A binder at this site had to cover hydrophobic side chains while also satisfying the polar groups scattered among them. The target was an Sm domain-containing protein from Nematocida ausubeli, possibly one domain of the full protein, and the binder was a nanobody of 120 residues. The structures were modelled, and every effect on binding was calculated rather than measured.

Target sequence: MNGYETLLHFLNKKITILVKCNGEMERVSGKLQGFDEHMNVLLCSKSSTVLYLTKHIIEYILPRENHS

Starting nanobody: EVQLVESGGGLVQPGGSLRLSCTTSTSMSLVRAAGWYRQAPGKQRELVASITSGGRTDYADSMKGRFTISRDNARNTVFLEMNNLTTEDTAVYYCNALVRQRTGMSILYWGQGTQVTVSS

Folding the sequences together gives this model.
């Protein structure tokens, strides 16, 4: 399953990404509101929606979809 | 800008049926996934049913056997058939759709909702 198909499973769900900015790493969480085939993601938190580019994302931390 | 319009809500007696429609302003060929959600007073919005462009469907456990999601690409419409309704199905029902843009980004859009009231 490619990354695009994986993100489809988490549509409208809270995900976390680890982003690197100015040599510092930051965890960012939000509801997944959009994405593309390059794994750029549109996340919404506190009614603010932000596009995060794949080149700045170190890791996608996705919740277990079928968590038992 | 993509617009989703729900219709078909209303007042129905327990045991009754309703069919909700969600009409998109764009071609269904661009809709990668669509779904129906509901929100009862004082509760969080919850998934009812979803359908992908490939036709795979998912239902919340409490809706299985009573509700059916479908899509009609020729009419740019997603349907929710609701049968054997109870008062606990009373809620505002929202459709959403993940729509591919010309840029390649797929973006989630929501309708404004339609009220379903189940009451004797």
């Amino acid at each position: 399953m490619n990354g695009y198909e994986t993100l489809l499973h988490f549509l409208n769900k809270k995900i976390t990404i680890l982003v690197k900015c100015n040599g510092e790493m930051e965890r960012v969480s939000g509801k997944l509101q959009g994405f593309d085939e390059h794994m750029n993601v549109l996340l919404c938190s506190k009614s603010s929606t932000v596009l995060y580019l794949t080149k700045h994302i170190i890791e996608y931390i996705l919740p277990r979809e079928n968590h038992s | 800008e993509v617009q989703l319009v729900e219709s078909g809500g209303g007042l129905v007696q327990p045991g009754g049926s309703l069919r909700l429609s969600c009409t998109t302003s764009t071609s269904m060929s661009l809709v990668r996934a669509a779904g129906w959600y509901r929100q009862a007073p004082g509760k969080q919005r919850e998934l009812v049913a979803s359908i992908t462009s490939g036709g795979r469907t998912d239902y919340a456990d409490s809706m299985k056997g009573r509700f059916t999601i479908s899509r009609d690409n020729a009419r740019n419409t997603v349907f929710l058939e609701m049968n054997n309704l109870t008062t606990e199905d009373t809620a505002v029902y929202y459709c959403n759709a993940l729509v591919r843009q010309r840029t390649g980004m797929s973006i989630l859009y929501w309708g404004q909702g339609t009220q379903v009231t189940v009451s004797s």

Residues are numbered sequentially along each chain, without an antibody numbering scheme. On the target, Tyr4 and Leu8 lay in a helix, Leu11 in a loop, and Asn12 and the stretch from Gln33 to Asp36 in strands. The nanobody met this surface mainly through CDR3, whose Ser106 and Leu108 formed backbone-to-backbone hydrogen bonds with target Phe35 and Gln33, respectively. Each design was compared with the parent sequence, meaning the best one found up to that point.

The first design changed Leu98 to Tyr in CDR3, where the leucine had rested against target Leu11 and Phe35. Computed binding went down sharply, and the complex could not be modelled with confidence. A longer, rigid ring ending in a hydroxyl probably fitted poorly against these two hydrophobic residues.

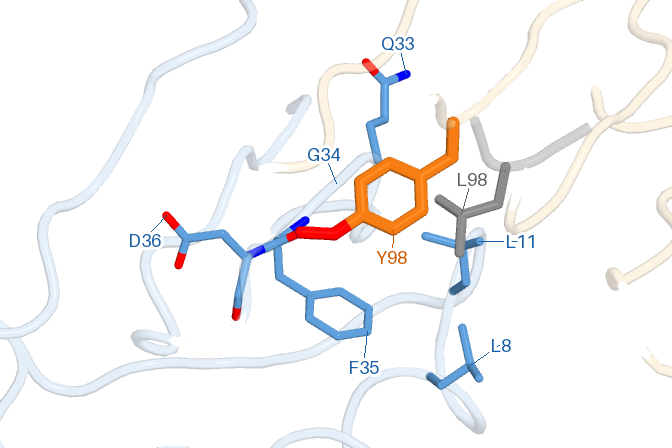
Leu98 to Tyr is shown near target Leu11 and Phe35, with the old side chain gray, the new one orange and the target's residues blue. Each close-up shows one of several predicted models, with close polar atoms joined by dashes; the text counts only contacts that most of the models share.

Two CDR3 mutations came next, Arg100 to Tyr and Leu108 to Ile. The arginine had formed a salt bridge with target Glu37, while the leucine's side chain had lain against target Leu11, Asn12 and Gln33. The pair brought a large predicted loss and left no reliable binding geometry. Tyrosine could not supply the positive charge, and isoleucine placed a branch beside a hydrogen-bonded backbone, but either or both could have been responsible.

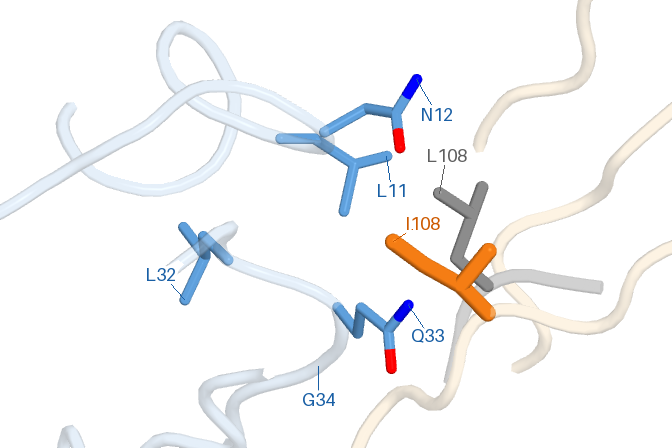
Leu108 to Ile is shown with target Leu11, Asn12 and Gln33.

Ser106 to Ala removed a CDR3 hydroxyl that had hydrogen-bonded to target Tyr4. Computed binding was essentially unchanged. The bond to Tyr4 disappeared while the backbone pairing with target Phe35 survived, suggesting that the hydroxyl had contributed little. The parent sequence was retained.

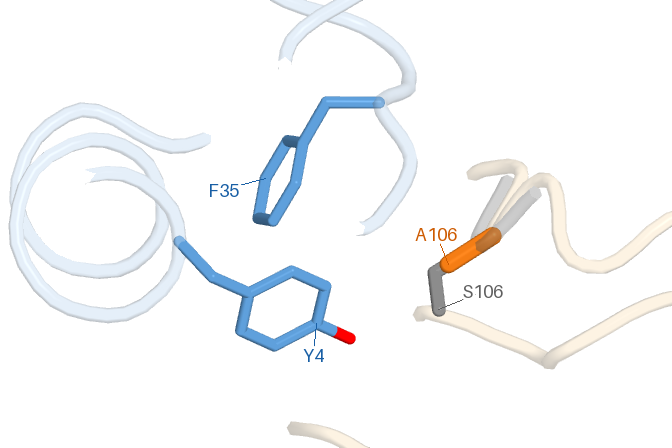
Ser106 to Ala is shown beside target Tyr4 and Phe35.

Leu98 to Ile rearranged the side chain that had contacted target Leu11 and Phe35. This was predicted to impair binding severely, and the nanobody's placement became uncertain. Since the two isomers are alike in size and hydrophobicity, shape was the likely issue: isoleucine branches one carbon closer to the backbone.

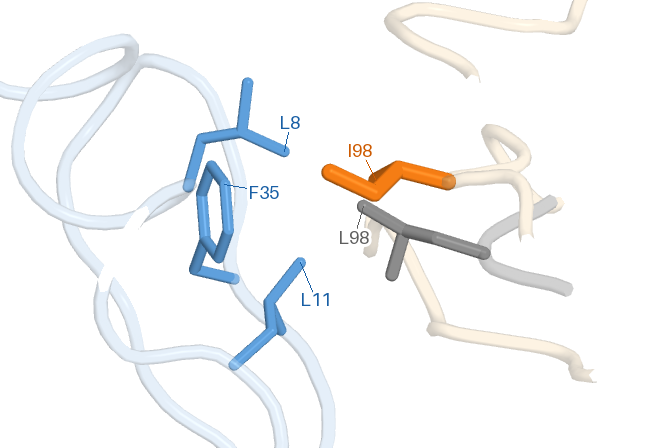
Leu98 to Ile is shown with target Leu8, Leu11 and Phe35.

In CDR2, Arg56 to Tyr replaced a residue that had only grazed target His9. The mutation was computed to be unfavorable. The tyrosine made no persistent contact with the target, and losing so faint an interaction did not readily explain the result.

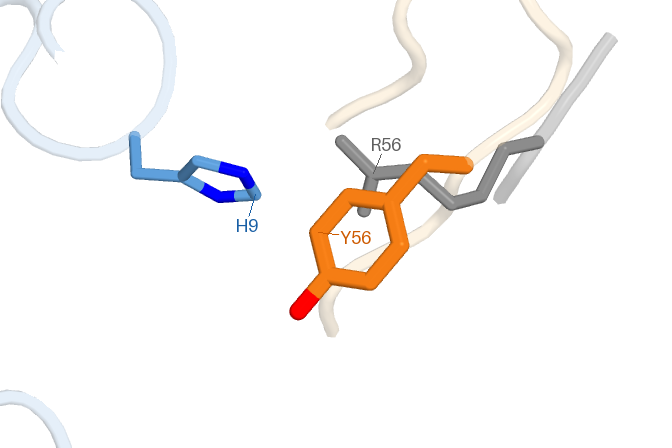
Arg56 to Tyr is shown near target His9.

Another design combined Ile107 to Phe with Leu108 to Tyr in CDR3. The isoleucine had brushed target Gln33 and Gly34, and the leucine had covered target Leu11, Asn12 and Gln33. Computed binding fell steeply, with no dependable model of the complex. Two adjacent rings may have crowded the segment that paired with the target's strand, although their separate effects were unknown.

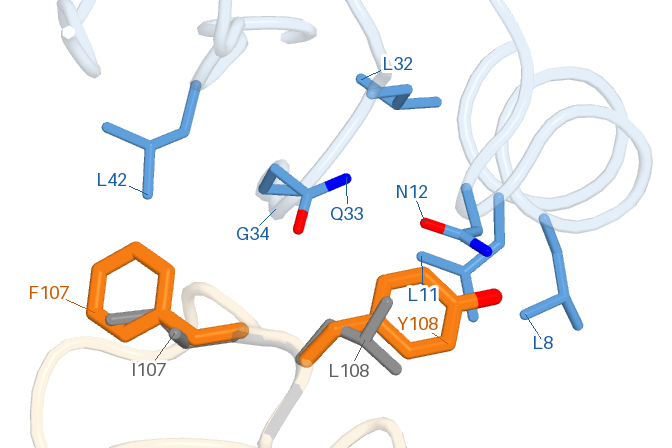
Ile107 to Phe and Leu108 to Tyr are laid onto the parent's pose near target Leu11, Asn12, Gln33 and Gly34.

Leu98 to Trp was then paired with Ser106 to Leu, altering both the contact with target Leu11 and Phe35 and the hydrogen bond to target Tyr4. The predicted loss was large, and no well-defined arrangement emerged. The bulky tryptophan was the likelier cause, given the earlier results at position 98, but leucine at 106 was never tested alone.

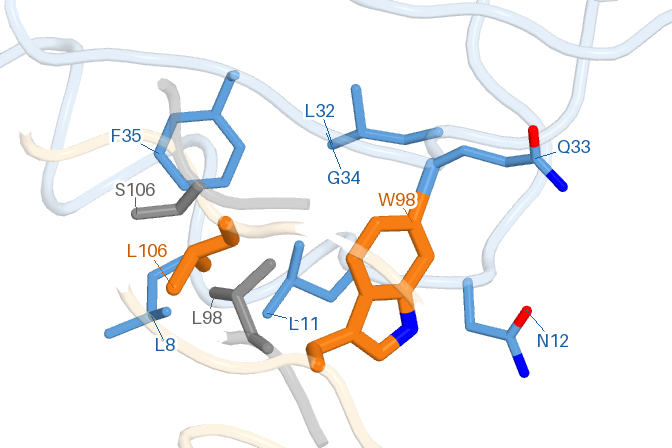
Leu98 to Trp and Ser106 to Leu are shown with target residues including Leu8, Leu11 and Phe35.

Ser106 to His put an imidazole in place of the hydroxyl that had bonded to target Tyr4. Computed binding went down. Yet the histidine also hydrogen-bonded to Tyr4, packed against it and preserved the backbone pairing with target Phe35. The contacts offered no explanation, and they showed that touching more of the target did not guarantee a predicted gain.

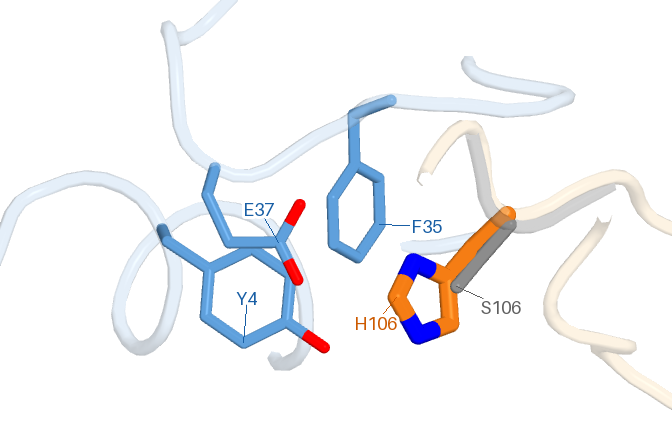
Ser106 to His is shown with target Tyr4, Phe35 and Glu37.

Arg32 to Ala in CDR1 was made together with Thr52 to Ile in CDR2. The arginine had lain against target Tyr4 and hydrogen-bonded to it, whereas the threonine had made no consistent contact. The combination was predicted to improve binding and became the parent sequence. Ala32 only skimmed Tyr4, and Ile52 had no lasting contact, so no new interaction accounted for the change. Confining a long, charged side chain may have cost more than its contacts repaid, but neither mutation could be credited individually.

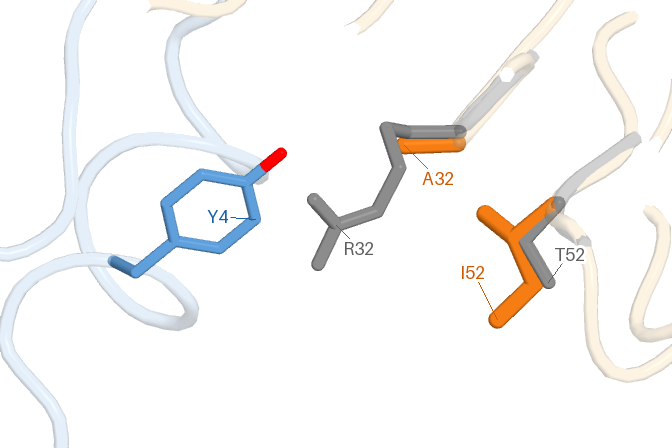
Arg32 to Ala and Thr52 to Ile are shown with target Tyr4.

On that background, Leu108 to Ser shortened the side chain that had spanned target Leu11, Asn12 and Gln33. Computed binding went up, and the serine was carried forward. It hydrogen-bonded to Asn12 and kept both the packing and the backbone bond with Gln33. The nanobody's framework Tyr37 and CDR3 Asn96 also gained hydrogen bonds to Asn12. A small polar residue apparently let the target's amide find several partners where leucine had offered only hydrocarbon.

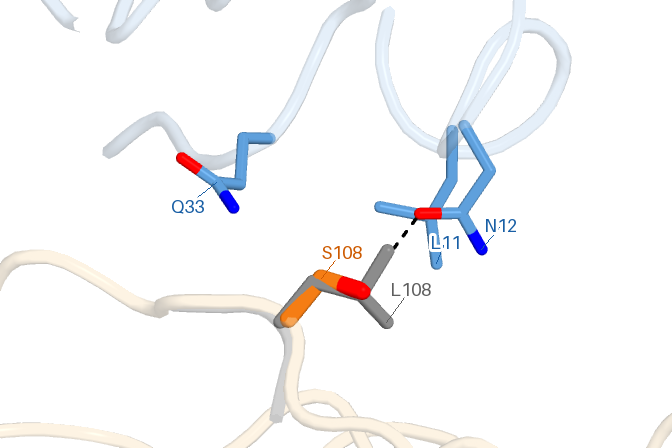
Leu108 to Ser is shown with target Leu11, Asn12 and Gln33.

The following design joined Ala33 to Lys in CDR1 with Ser106 to Asn. The alanine had been in marginal contact with target Leu8, and the serine had bonded to target Tyr4 and the Phe35 backbone. Together the mutations were computed to be favorable, and both entered the parent sequence. Lys33 lay along Leu8 and hydrogen-bonded to its backbone, a natural role for a hydrocarbon chain with an amino tip. Asn106 kept the serine's bonds and added another to the Phe35 backbone. Either new bond to the target's main chain could have helped.

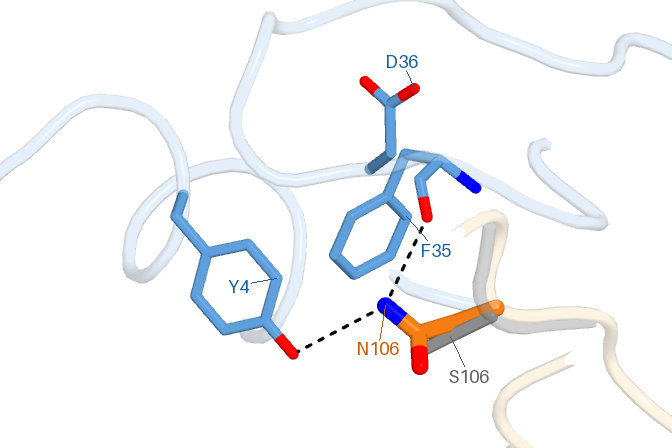
Ser106 to Asn is shown with target Tyr4, Phe35 and Asp36.

Ser108 to Gly removed the side chain that had bonded to target Asn12 and packed against target Gln33. The result was a large predicted loss. Only the backbone bond to Gln33 remained at this position, and glycine may also have loosened the loop. The benefit of serine therefore seemed to depend on its own side chain as well as on any room it freed.

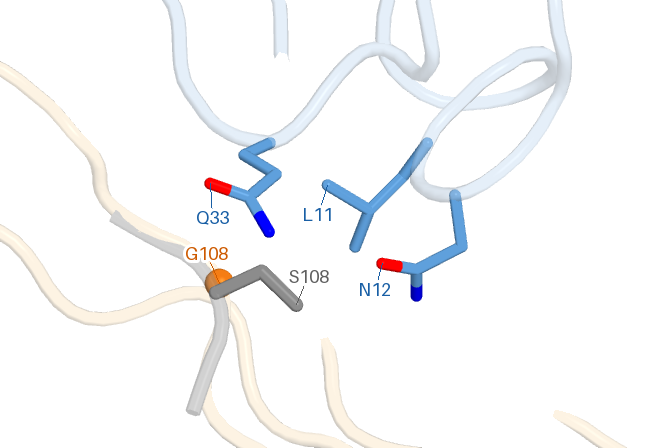
Ser108 to Gly is shown beside target Leu11, Asn12 and Gln33.

Leu98 to Lys introduced a charge where the leucine had met target Leu11 and Phe35. It was computed to be strongly unfavorable, and the model no longer placed the nanobody reliably. Burying an amino group there would be costly, and lysine, like the other replacements, lacked the leucine shape that this patch appeared to prefer.

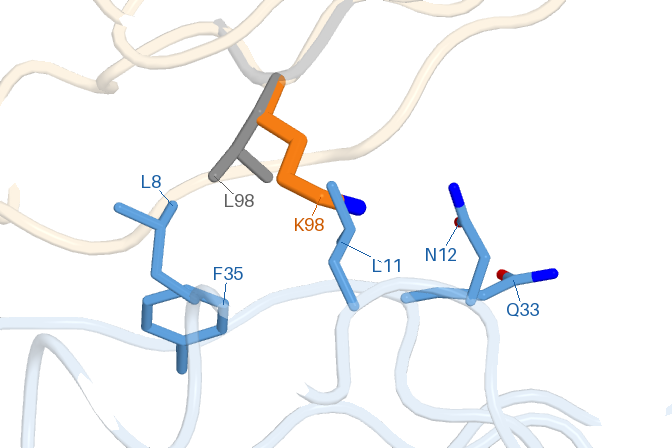
Leu98 to Lys is overlaid on the parent's pose near target Leu8, Leu11 and Phe35.

Ile52 to Tyr was combined with Met105 to Asn. In the parent sequence, Ile52 had come to touch target Leu8 lightly, and Met105 in CDR3 had rested on target Phe35, Asp36 and Asn40. Computed binding dropped substantially, leaving the geometry unresolved. A short amide may have covered Phe35 poorly, or the tyrosine may have been too large near the helix.

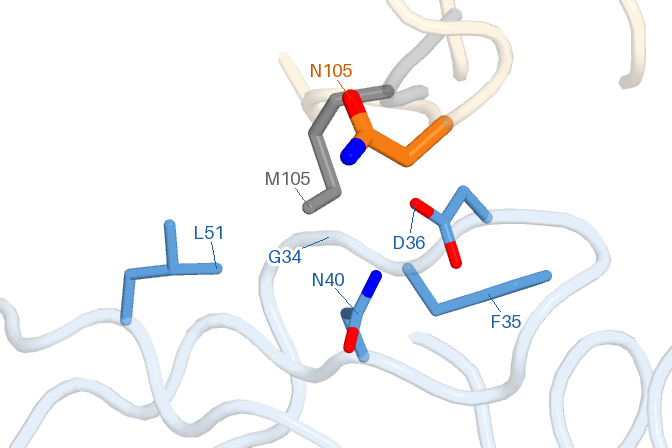
Met105 to Asn is placed on the parent's pose near target Phe35, Asp36 and Asn40.

Leu98 to Trp appeared again, now with Ser108 to Leu. The original residues had supplied packing on target Leu11 and Phe35 and a hydrogen bond to target Asn12, respectively. This design was predicted to impair binding greatly and gave no trustworthy complex. Both mutations were plausible causes, since one enlarged a shape-sensitive position and the other reversed an earlier predicted gain.

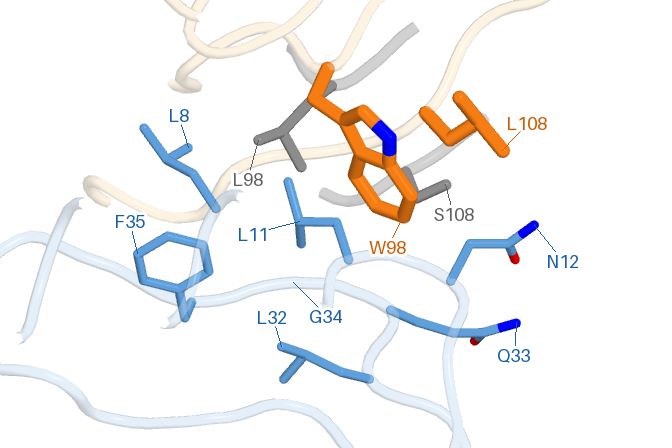
Leu98 to Trp and Ser108 to Leu are shown with target Leu11, Asn12, Gln33 and Phe35.

Met105 to Leu and Asn106 to Arg changed neighboring residues, the first having packed on target Phe35, Asp36 and Asn40 and the second having bonded to target Tyr4 and Phe35. Computed binding stayed about level, so the parent sequence stood. Leu105 contacted target Phe35 and Leu51, and the nanobody's Ile52 settled against target Leu8. Arg106 packed on and bonded to Tyr4, kept the backbone pairing and formed a salt bridge with target Glu37, but lost the extra bond to Phe35. These exchanges may have offset one another.

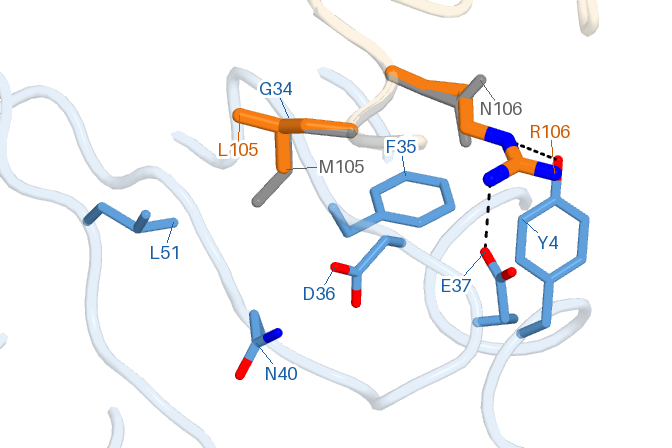
Met105 to Leu and Asn106 to Arg are shown with target Tyr4, Phe35, Glu37 and Leu51.

The best design overall carried Arg32 to Ala, Ala33 to Lys, Thr52 to Ile, Ser106 to Asn and Leu108 to Ser. Its interface was modelled with confidence, and it showed a large predicted gain over the starting nanobody.

Final nanobody: EVQLVESGGGLVQPGGSLRLSCTTSTSMSLVAKAGWYRQAPGKQRELVASIISGGRTDYADSMKGRFTISRDNARNTVFLEMNNLTTEDTAVYYCNALVRQRTGMNISYWGQGTQVTVSS

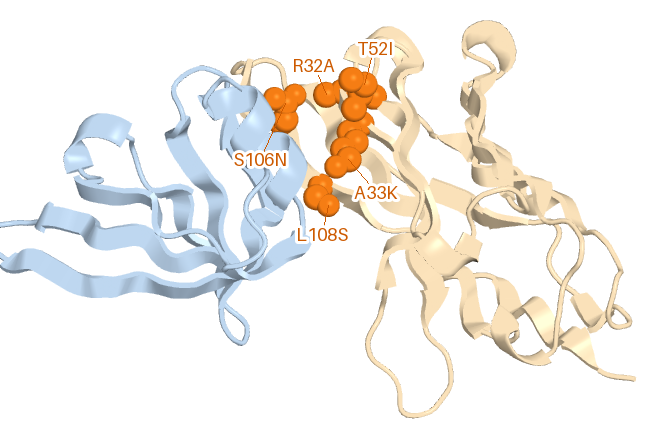
The final complex is shown with the target pale blue, the nanobody pale orange and the side chains that differ from the start as orange spheres.

Taken together, the predictions favored a CDR3 that paired its backbone with target Gln33 and Phe35 and kept Leu98 against target Leu11 and Phe35. Target Asn12 was best served by polar partners, namely the nanobody's Ser108, Tyr37 and Asn96, with framework Trp110 packed alongside. A hydrophobic residue at nanobody position 105, methionine or possibly leucine, suited target Phe35. Lys33 and Asn106, both reaching the target's backbone, were favored as a pair, as were Ala32 and Ile52, although position 106 tolerated more than one kind of side chain. The predictions argued against aromatic, beta-branched or charged replacements at nanobody position 98, glycine or a large hydrophobic residue at 108, histidine at 106 and tyrosine at 56.